# Substitutions in a minibinder against the putative nuclease HARBI1

The target was the putative nuclease HARBI1 from Tephritidae.

Target sequence: MTPQDMEKSKEYFNNKFQLPNIIACVDGTHIRIKKPVNNDSVYFNRKGYFSLNAMVVCNYNMEIIAVDCTHPGSCHDSFIWNNSQARLYFSRALNGHFVLADSGYALENFVLTPFRSAENGSPQHIFNKKHAAARNIVERTIGLLKSRFRCMQRSLNYEPGFACSIINVCCALHNICRKNSGPLQDDYCSYDENFDYEDPATEFEDQQDGTSIRNEIAQYLSQ

Starting binder sequence: DRSKKIKKFIKLLKKILSSDDDDDDDDFTDEQVDALLAVLAKIYEKAFGSNPFYFLFGRMDPDEFLELLEEFFDNFDDDDFVDDALDDLERALQ

Predicted structure:
Amino acid sequence: MTPQDMEKSKEYFNNKFQLPNIIACVDGTHIRIKKPVNNDSVYFNRKGYFSLNAMVVCNYNMEIIAVDCTHPGSCHDSFIWNNSQARLYFSRALNGHFVLADSGYALENFVLTPFRSAENGSPQHIFNKKHAAARNIVERTIGLLKSRFRCMQRSLNYEPGFACSIINVCCALHNICRKNSGPLQDDYCSYDENFDYEDPATEFEDQQDGTSIRNEIAQYLSQ
Amino acid sequence: DRSKKIKKFIKLLKKILSSDDDDDDDDFTDEQVDALLAVLAKIYEKAFGSNPFYFLFGRMDPDEFLELLEEFFDNFDDDDFVDDALDDLERALQ
């Protein structure tokens, strides 16, 4: 990301959600594939089909800034993130910049996740509401990607390696099309108005520094 | 003949790249889009190997992307890999 991209992202999330220093959002999405010839069991996901679990990182403009589709469908989002070059990139750009992730990820000093419990009206509850609203952009990005390239909704009838190449190409084309389309209106993408389904808690522990940072932001938002 | 298939592929790709998110005059069937994506994926693998995917940080407009594809085909002496995908696309268009 260029310094200009980072400033635009920080302005967008601060102006719209009052969340400071947000530069990106991350989520995973499952892409159904044909039963692999080898090692098929590692591709079988919790919902009962063979898939790749693609990690998608997007910016304020719904551009895909990182994708990692090399992991089988049995992999959890947090495992893929923790082993990704995208995480390494963001960890090196730490000076107060944050990536938003859902509760399926571990809290880090550069990765903000929602509080696991929050009383109604508390600073934690306010943070969780704004966090969910802000993170909707990565859900919309994935939705737009799959709507443009319907093979990602149906099934990629290929072995995992070539299926990953298809996904990479779709992401590249998505970004090229985003450059031509200009800004989307906020309410034009689909969203889950009543769906509060969260991934299982990560097996990775939250980082101490991240807890302090998230608490500080929550107190800021409650003022 | 190969040149004709490549020109047809580039023309169809231009249509995809010019589509809005919600366009209703998109004539492509799912099979046709799948075949076109397969051509691109095979080019991608030839140019970058089977697993480079973190290149998506770049911002490239459609004309720059199309020029890179044309340069690829000018320098590409393929025996069957991409040409088989172009043949599959041609069949899907019929």

All structures and binding effects were predicted by computation, and none was measured experimentally.

## 1. Ser50Pro/Phe55Met

With Ser50Pro/Phe55Met, the binder was expected to bind less tightly, so the starting sequence remained the working design. In the binder's loop, Pro50 lost the serine's faint contact with target Gly161, while Met55 just reached target Ile65 and Ala66. Binder Leu17 also gained packing on target Leu173 and Cys177, so the contacts did not explain the decline.

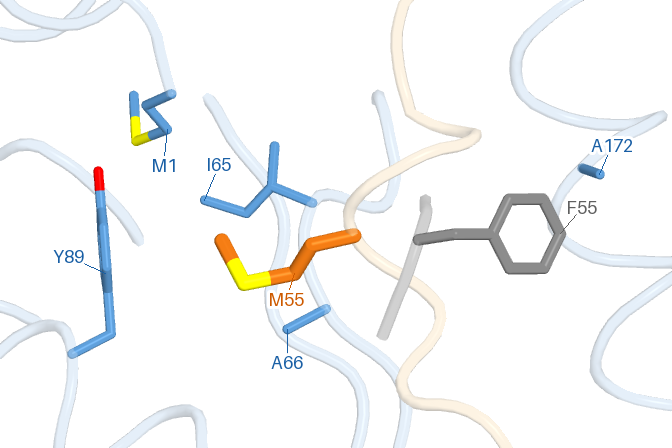
Phe55Met near target Ile65 and Ala66, with the old side chain in gray, the new one in orange and target residues in blue. Here and below, any dashes link polar atoms that lie close in one sampled model; only those that persist from model to model count as bonds in the text.

## 2. Tyr54Ser/Phe65Trp

Introducing Tyr54Ser/Phe65Trp was predicted to make the binder a looser partner, and the mutant was set aside. Loop residue Tyr54 had hydrogen-bonded to target Asp68 and packed against Gln85, whereas the much shorter serine held no lasting contact. The salt bridge from binder Arg59 to target Asp5 also disappeared. In helix 3, Trp65 kept the packing on target Leu173 and Ile176, which suggested, without proving, that the cost arose in the loop.

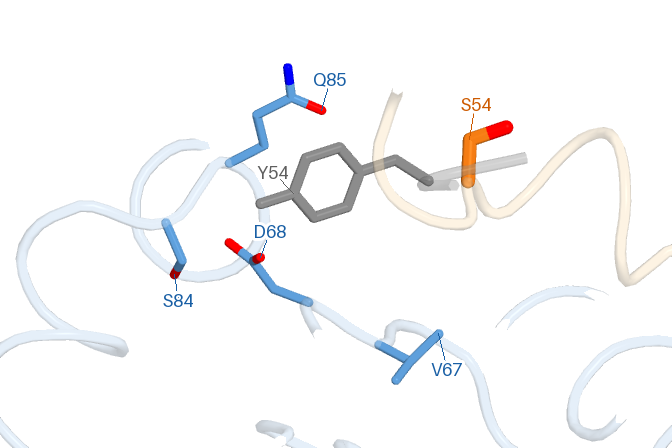
Tyr54Ser beside target Asp68 and Gln85.

## 3. Leu37Arg/Phe65Met

For Leu37Arg/Phe65Met, computed binding was greatly weakened relative to the working design, and the pair was rejected. The mutant could not be placed reliably on the target. Previously, Leu37 in helix 2 had rested against target Phe149 and Cys170, and Phe65 against target Leu173 and Ile176. Burying a charged arginine on a nonpolar surface was a plausible cause, although the aromatic ring at position 65 was lost at the same time.

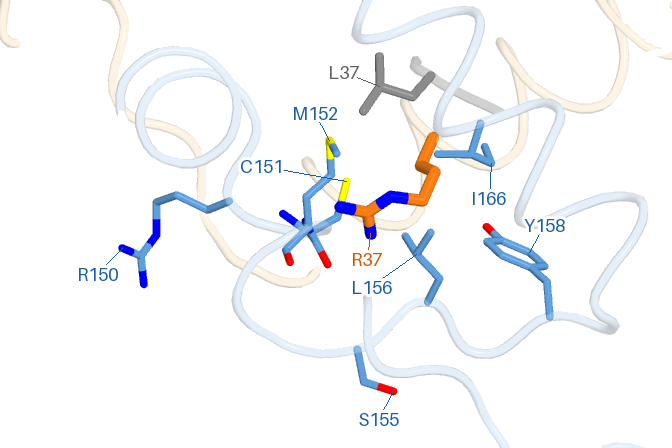
Leu37Arg, laid onto the earlier design's pose, near target Cys151, Leu156 and Ile166.

## 4. Leu17Trp/Asp34Glu

The Leu17Trp/Asp34Glu mutant's predicted affinity was roughly maintained, and the working design was kept. In helix 1, Trp17 extended the leucine's contact with target Ile176 to Leu173 and Cys177 and made a backbone hydrogen bond to Asn180. In helix 2, Glu34 exchanged the aspartate's salt bridge to target Arg154 for packing and a hydrogen bond with Tyr158. The gains and the loss may have cancelled.

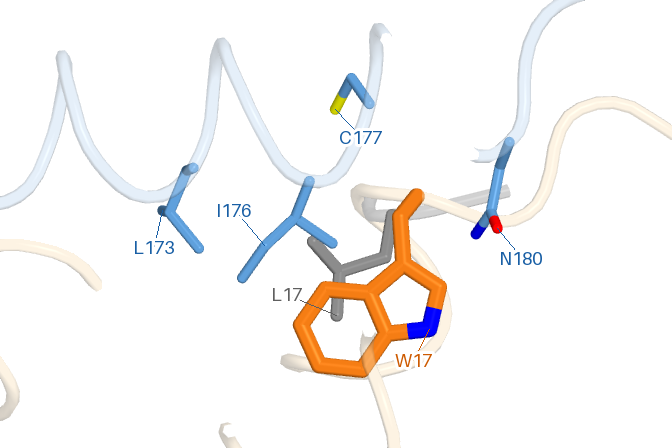
Leu17Trp among target Leu173, Ile176, Cys177 and Asn180.

## 5. Leu17Ser/Leu37Phe

As for Leu17Ser/Leu37Phe, the modelled binder bound far more loosely and was discarded. No dependable complex emerged from which to read new contacts. A small, polar serine would probably forfeit the packing of Leu17 on target Ile176, and a rigid phenyl ring might not fit where Leu37 had met target Phe149 and Cys170.

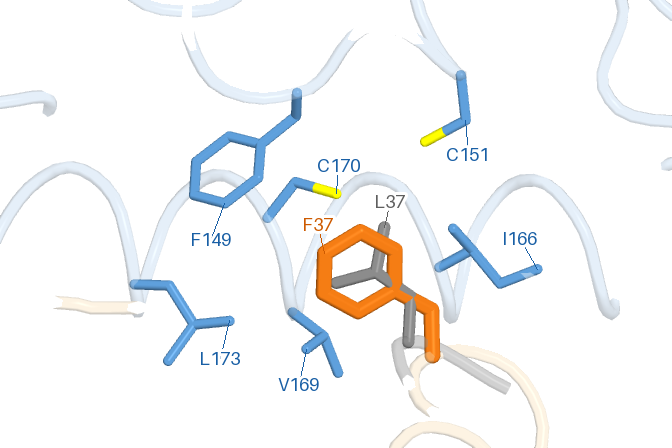
Leu37Phe near target Phe149, Val169 and Cys170.

## 6. Pro52Ala/Met60Arg

Pro52Ala/Met60Arg was predicted to be about neutral for binding and was not retained. In the loop, Ala52 grazed target Asn168, where proline had made no stable contact. Arg60 replaced the methionine's marginal contacts at target Ile176 and Lys179 with salt bridges to Asp5 and Glu63. Binder Arg59, however, lost its own bridge to Asp5, so the adjacent arginines may simply have competed for one acidic patch.

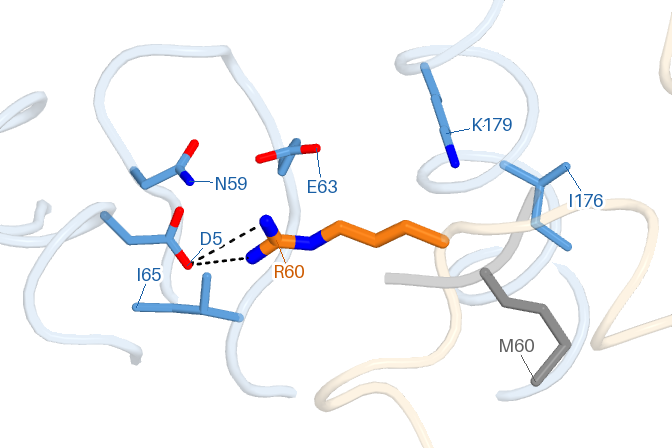
Met60Arg with target Asp5, Glu63, Ile176 and Lys179.

## 7. Asp30Lys/Arg59Asn

With Asp30Lys/Arg59Asn, the binder was expected to bind much less tightly, and neither substitution was kept. Its position on the target became uncertain. Asp30 in helix 2 had formed salt bridges with target Arg150 and Arg154, which would tend to repel a lysine. Neutral Asn59, in turn, could not reproduce the arginine's bridges to target Asp5 and Glu63. Either break in charge pairing could have contributed.

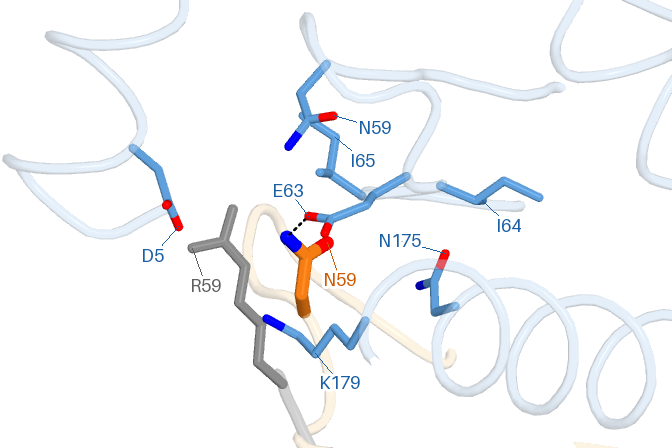
Arg59Asn near target Asp5 and Glu63.

## 8. Lys42Arg/Gly58Asp

Engineering in Lys42Arg/Gly58Asp gave the target a tighter predicted partner, which became the working design. Arg42 in helix 2 lay against target Phe162 as the lysine had, and loop position 58 held no persistent contact before or after. These contacts did not account for the gain.

The loop did sit differently in the new model. Binder Phe53 formed a backbone-to-backbone hydrogen bond with target Val67, and binder Pro52 now met target Asp68 and Thr70. An indirect effect was therefore possible, but could not be assigned to either substitution.

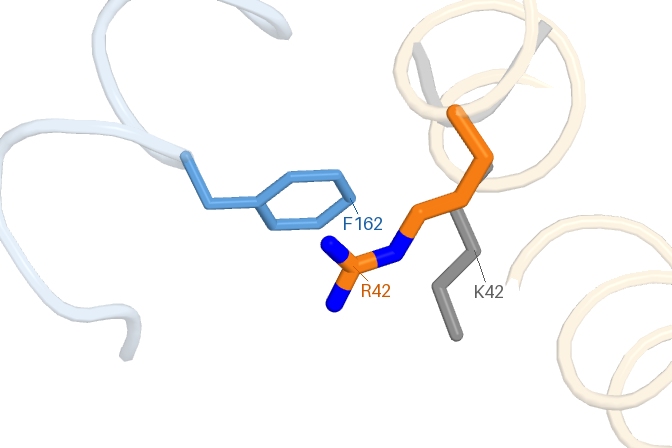
Lys42Arg beside target Phe162.

## 9. Leu17Ile/Phe53Met

For Leu17Ile/Phe53Met, computed binding was essentially unchanged, and the working design stood. Ile17 stayed on target Ile176 and made a backbone hydrogen bond to Asn180. Met53 packed on target Val67 and Asn168, giving up the phenylalanine's backbone bond and its contacts with Cys171 and Ala172. Binder Pro62 also lost its packing on target Asn180. Both substituted sites appeared to tolerate another nonpolar side chain.

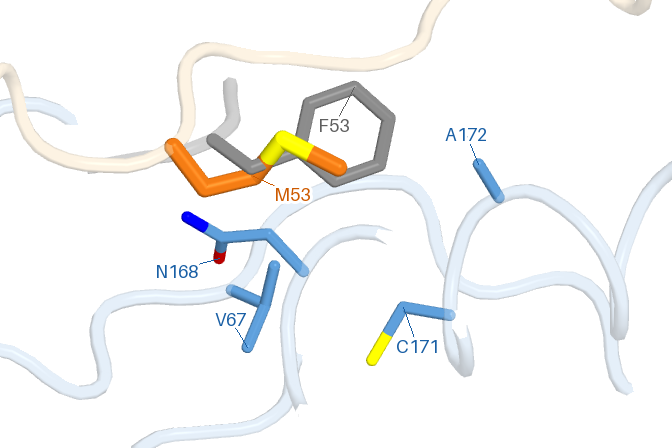
Phe53Met with target Val67, Asn168, Cys171 and Ala172.

## 10. Pro52Lys/Asp61Ile

The Pro52Lys/Asp61Ile mutant's predicted affinity decreased, and it was dropped. Pro52 had packed on target Asp68 and Thr70, whereas Lys52 only brushed Asn168. Farther along the loop, Ile61 lost the aspartate's slight contact with target Ile176, and binder Arg59 no longer bridged to target Asp5. A less securely seated loop was a reasonable interpretation.

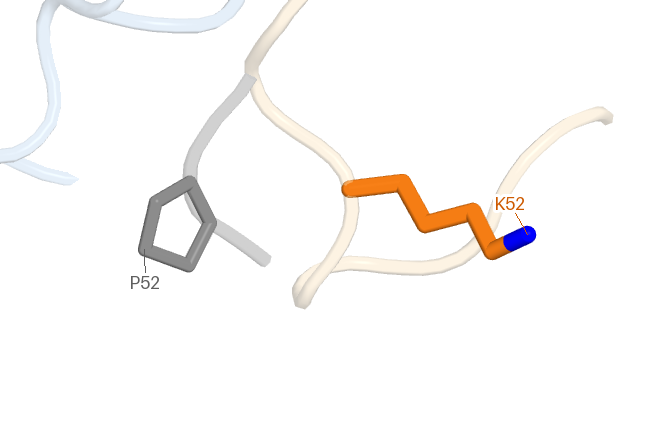
Pro52Lys, with the old binder laid onto the new pose and no target residue close enough to draw.

## 11. Asp30Tyr/Phe65Leu

In the case of Asp30Tyr/Phe65Leu, the binder was predicted to hold the target far more loosely, and the pair was rejected. The model settled on no trustworthy arrangement. Tyrosine lacked the charge that had paired Asp30 with target Arg150 and Arg154, while leucine offered less surface than Phe65 to target Leu173 and Ile176. Their separate costs were unresolved.

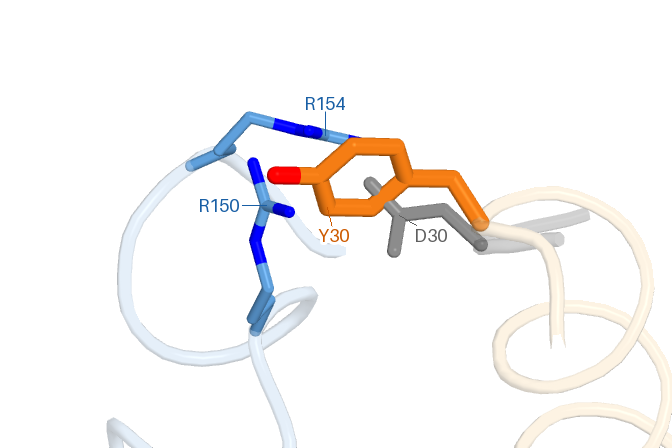
Asp30Tyr, laid onto the earlier design's pose, beside target Arg150 and Arg154.

## 12. Asp30Asn/Ala38Met

Asp30Asn/Ala38Met was computed to be unfavorable for binding and was not carried forward. Asn30 still lay against target Arg154 but lost the salt bridges to it and to Arg150. In helix 2, Met38 added target Tyr158 to the alanine's contact with Phe162. Because asparagine resembles aspartate in shape, the result pointed to the importance of negative charge at position 30, although a penalty from the larger methionine could not be excluded.

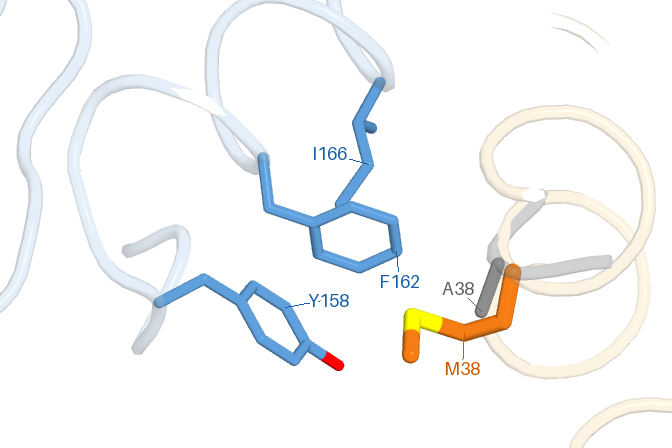
Ala38Met near target Tyr158, Phe162 and Ile166.

## 13. Asp20Thr/Phe53Trp

With Asp20Thr/Phe53Trp, the binder was expected to bind about as tightly as before, leaving the working design in place. Loop residue Asp20 had skimmed target Ser181, and Thr20 made similarly light contacts with Arg148, Asn180 and Ser181. Neighboring binder Asp21 gained packing on target Leu144, a salt bridge to Arg178 and a hydrogen bond to Ser181. Losses elsewhere may have offset these: Trp53 retained only the packing on target Val67, and binder Tyr44 lost a hydrogen bond to target Asn168.

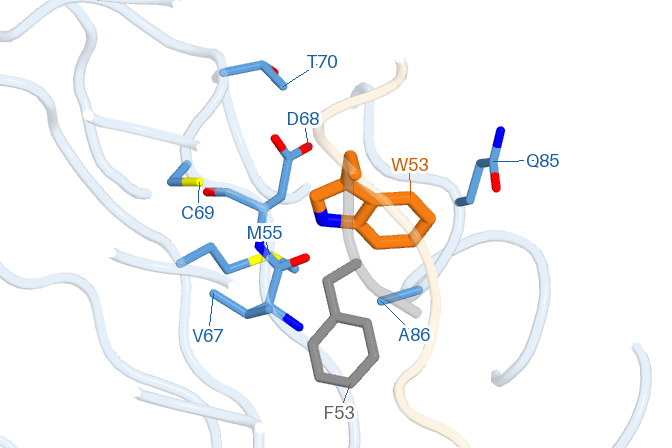
Phe53Trp near target Val67, Asp68, Thr70 and Gln85.

## 14. Phe53Met/Arg59Leu

Introducing Phe53Met/Arg59Leu left the binder a comparable partner in the prediction, and the mutant was not adopted. Met53 packed only on target Asn168, in place of Val67, Cys171 and Ala172. Leu59 gave up the salt bridge to target Asp5 but packed on Glu63 and Asn175 and made a backbone hydrogen bond to Lys179. Together with new packing of binder Asp21 on target Leu144, this may have compensated for the missing charge.

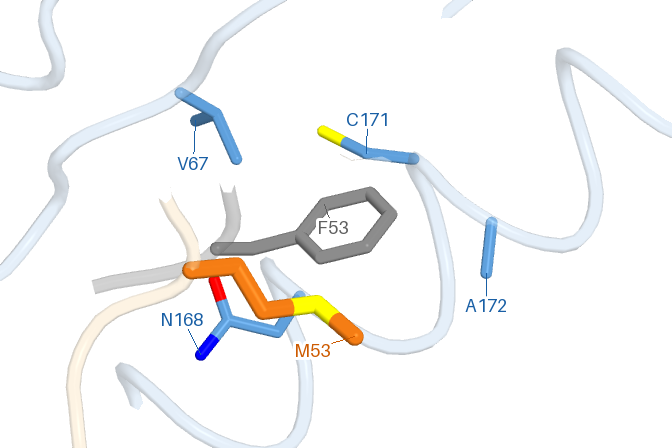
Phe53Met beside target Val67, Asn168, Cys171 and Ala172.

## 15. Leu37Phe/Tyr54Arg

For Leu37Phe/Tyr54Arg, predicted binding was severely weakened, and the mutant was discarded. No binding mode could be assigned with confidence. In the working design, Leu37 contacted target Phe149 and Cys170, and Tyr54 lay on target Ala66, Gln85 and Ala86. Phe37 had also accompanied a large loss in mutant 5, which strengthened the case for a size or shape limit there, though neither mutant isolated it.

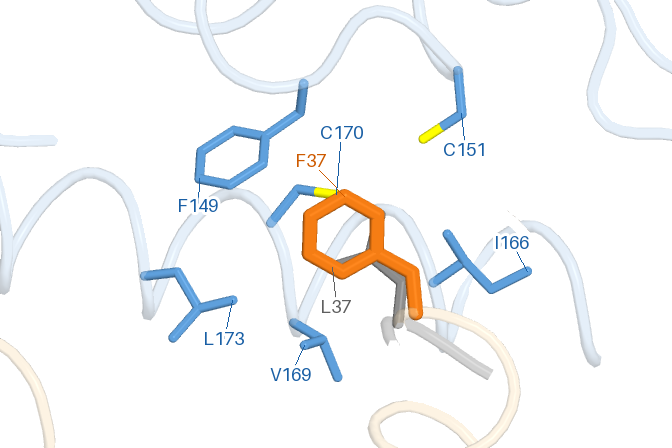
Leu37Phe among target Phe149, Ile166, Cys170 and Leu173.

## 16. Arg59Lys/Met60Val

The Arg59Lys/Met60Val mutant's computed affinity decreased, so the working design was kept. Lys59 preserved the salt bridge to target Asp5 and added one to Glu63, while Val60, like the methionine, scarcely reached target Ile176 and Lys179. The contacts offered no explanation for the loss.

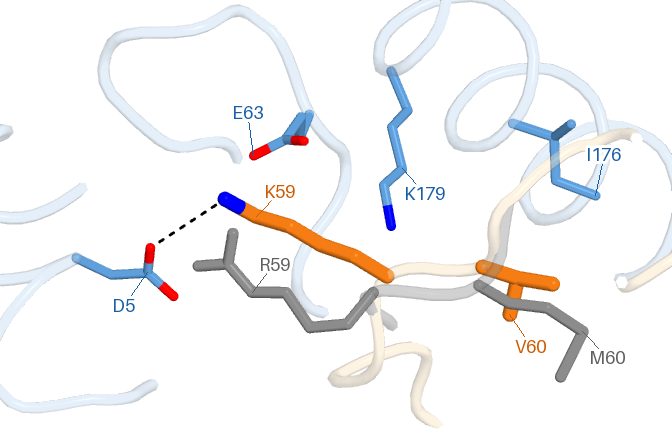
Arg59Lys/Met60Val with target Asp5, Glu63, Ile176 and Lys179.

## 17. Ala38Val/Pro62Gln

As for Ala38Val/Pro62Gln, the modelled binder bound more tightly, and both substitutions entered the working design. Val38 kept the contact with target Phe162 while offering a little more nonpolar surface. In helix 3, Gln62 stayed against target Ile176 and hydrogen-bonded to Asn180, where proline had only packed. Binder Leu17 also gained packing on target Leu173. Either substitution, or both, could have produced the gain.

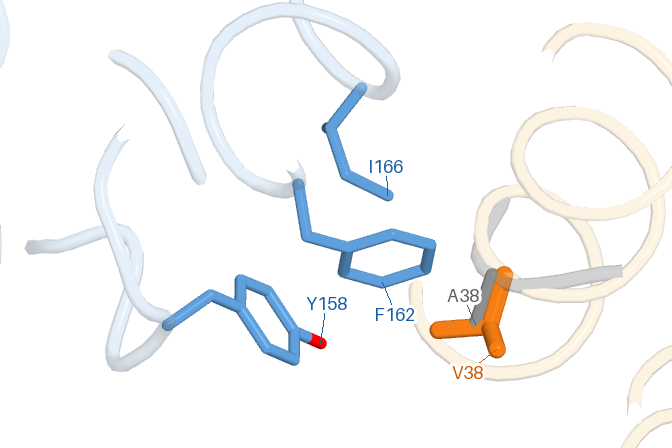
Ala38Val near target Tyr158, Phe162 and Ile166.

## Final design and target preferences

The best predicted design was mutant 17, which carried Ala38Val/Lys42Arg/Gly58Asp/Pro62Gln. It was expected to bind more tightly than the starting binder, and its interface was modelled with confidence.

Final binder sequence: DRSKKIKKFIKLLKKILSSDDDDDDDDFTDEQVDALLVVLARIYEKAFGSNPFYFLFDRMDQDEFLELLEEFFDNFDDDDFVDDALDDLERALQ

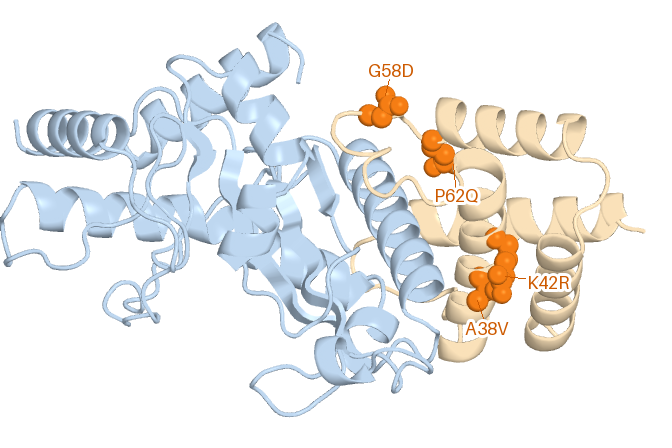
The final complex, with the target in pale blue, the binder in pale orange and side chains that differ from the start as orange spheres.

The predictions favored a nonpolar binder face along the target's helical surface. In helix 2, Leu37 met target Phe149 and Cys170, while binder Val38, Leu40, Ala41, Arg42, Tyr44 and Glu45 covered the target stretch from Phe162 to Leu173. Binder Leu17 and Phe65 continued this face over target Leu173 and Ile176. At its edges, the favored residues were acidic Asp30, opposite target Arg150 and Arg154, and hydrogen-bonding Gln62, beside target Asn180.

The predictions argued against removing the negative charge at binder position 30, placing a charged or aromatic residue at 37, or replacing Tyr54 or Phe65. Each of these inferences rested on paired substitutions. Positions 17 and 53 accepted other sizeable nonpolar side chains, and Arg59, although paired with target Asp5 and Glu63, was replaceable by leucine in one mutant. Extra contacts alone did not reliably improve computed binding. Overall, the predictions favored preserving the nonpolar core and the Asp30 salt bridges while making modest changes around them.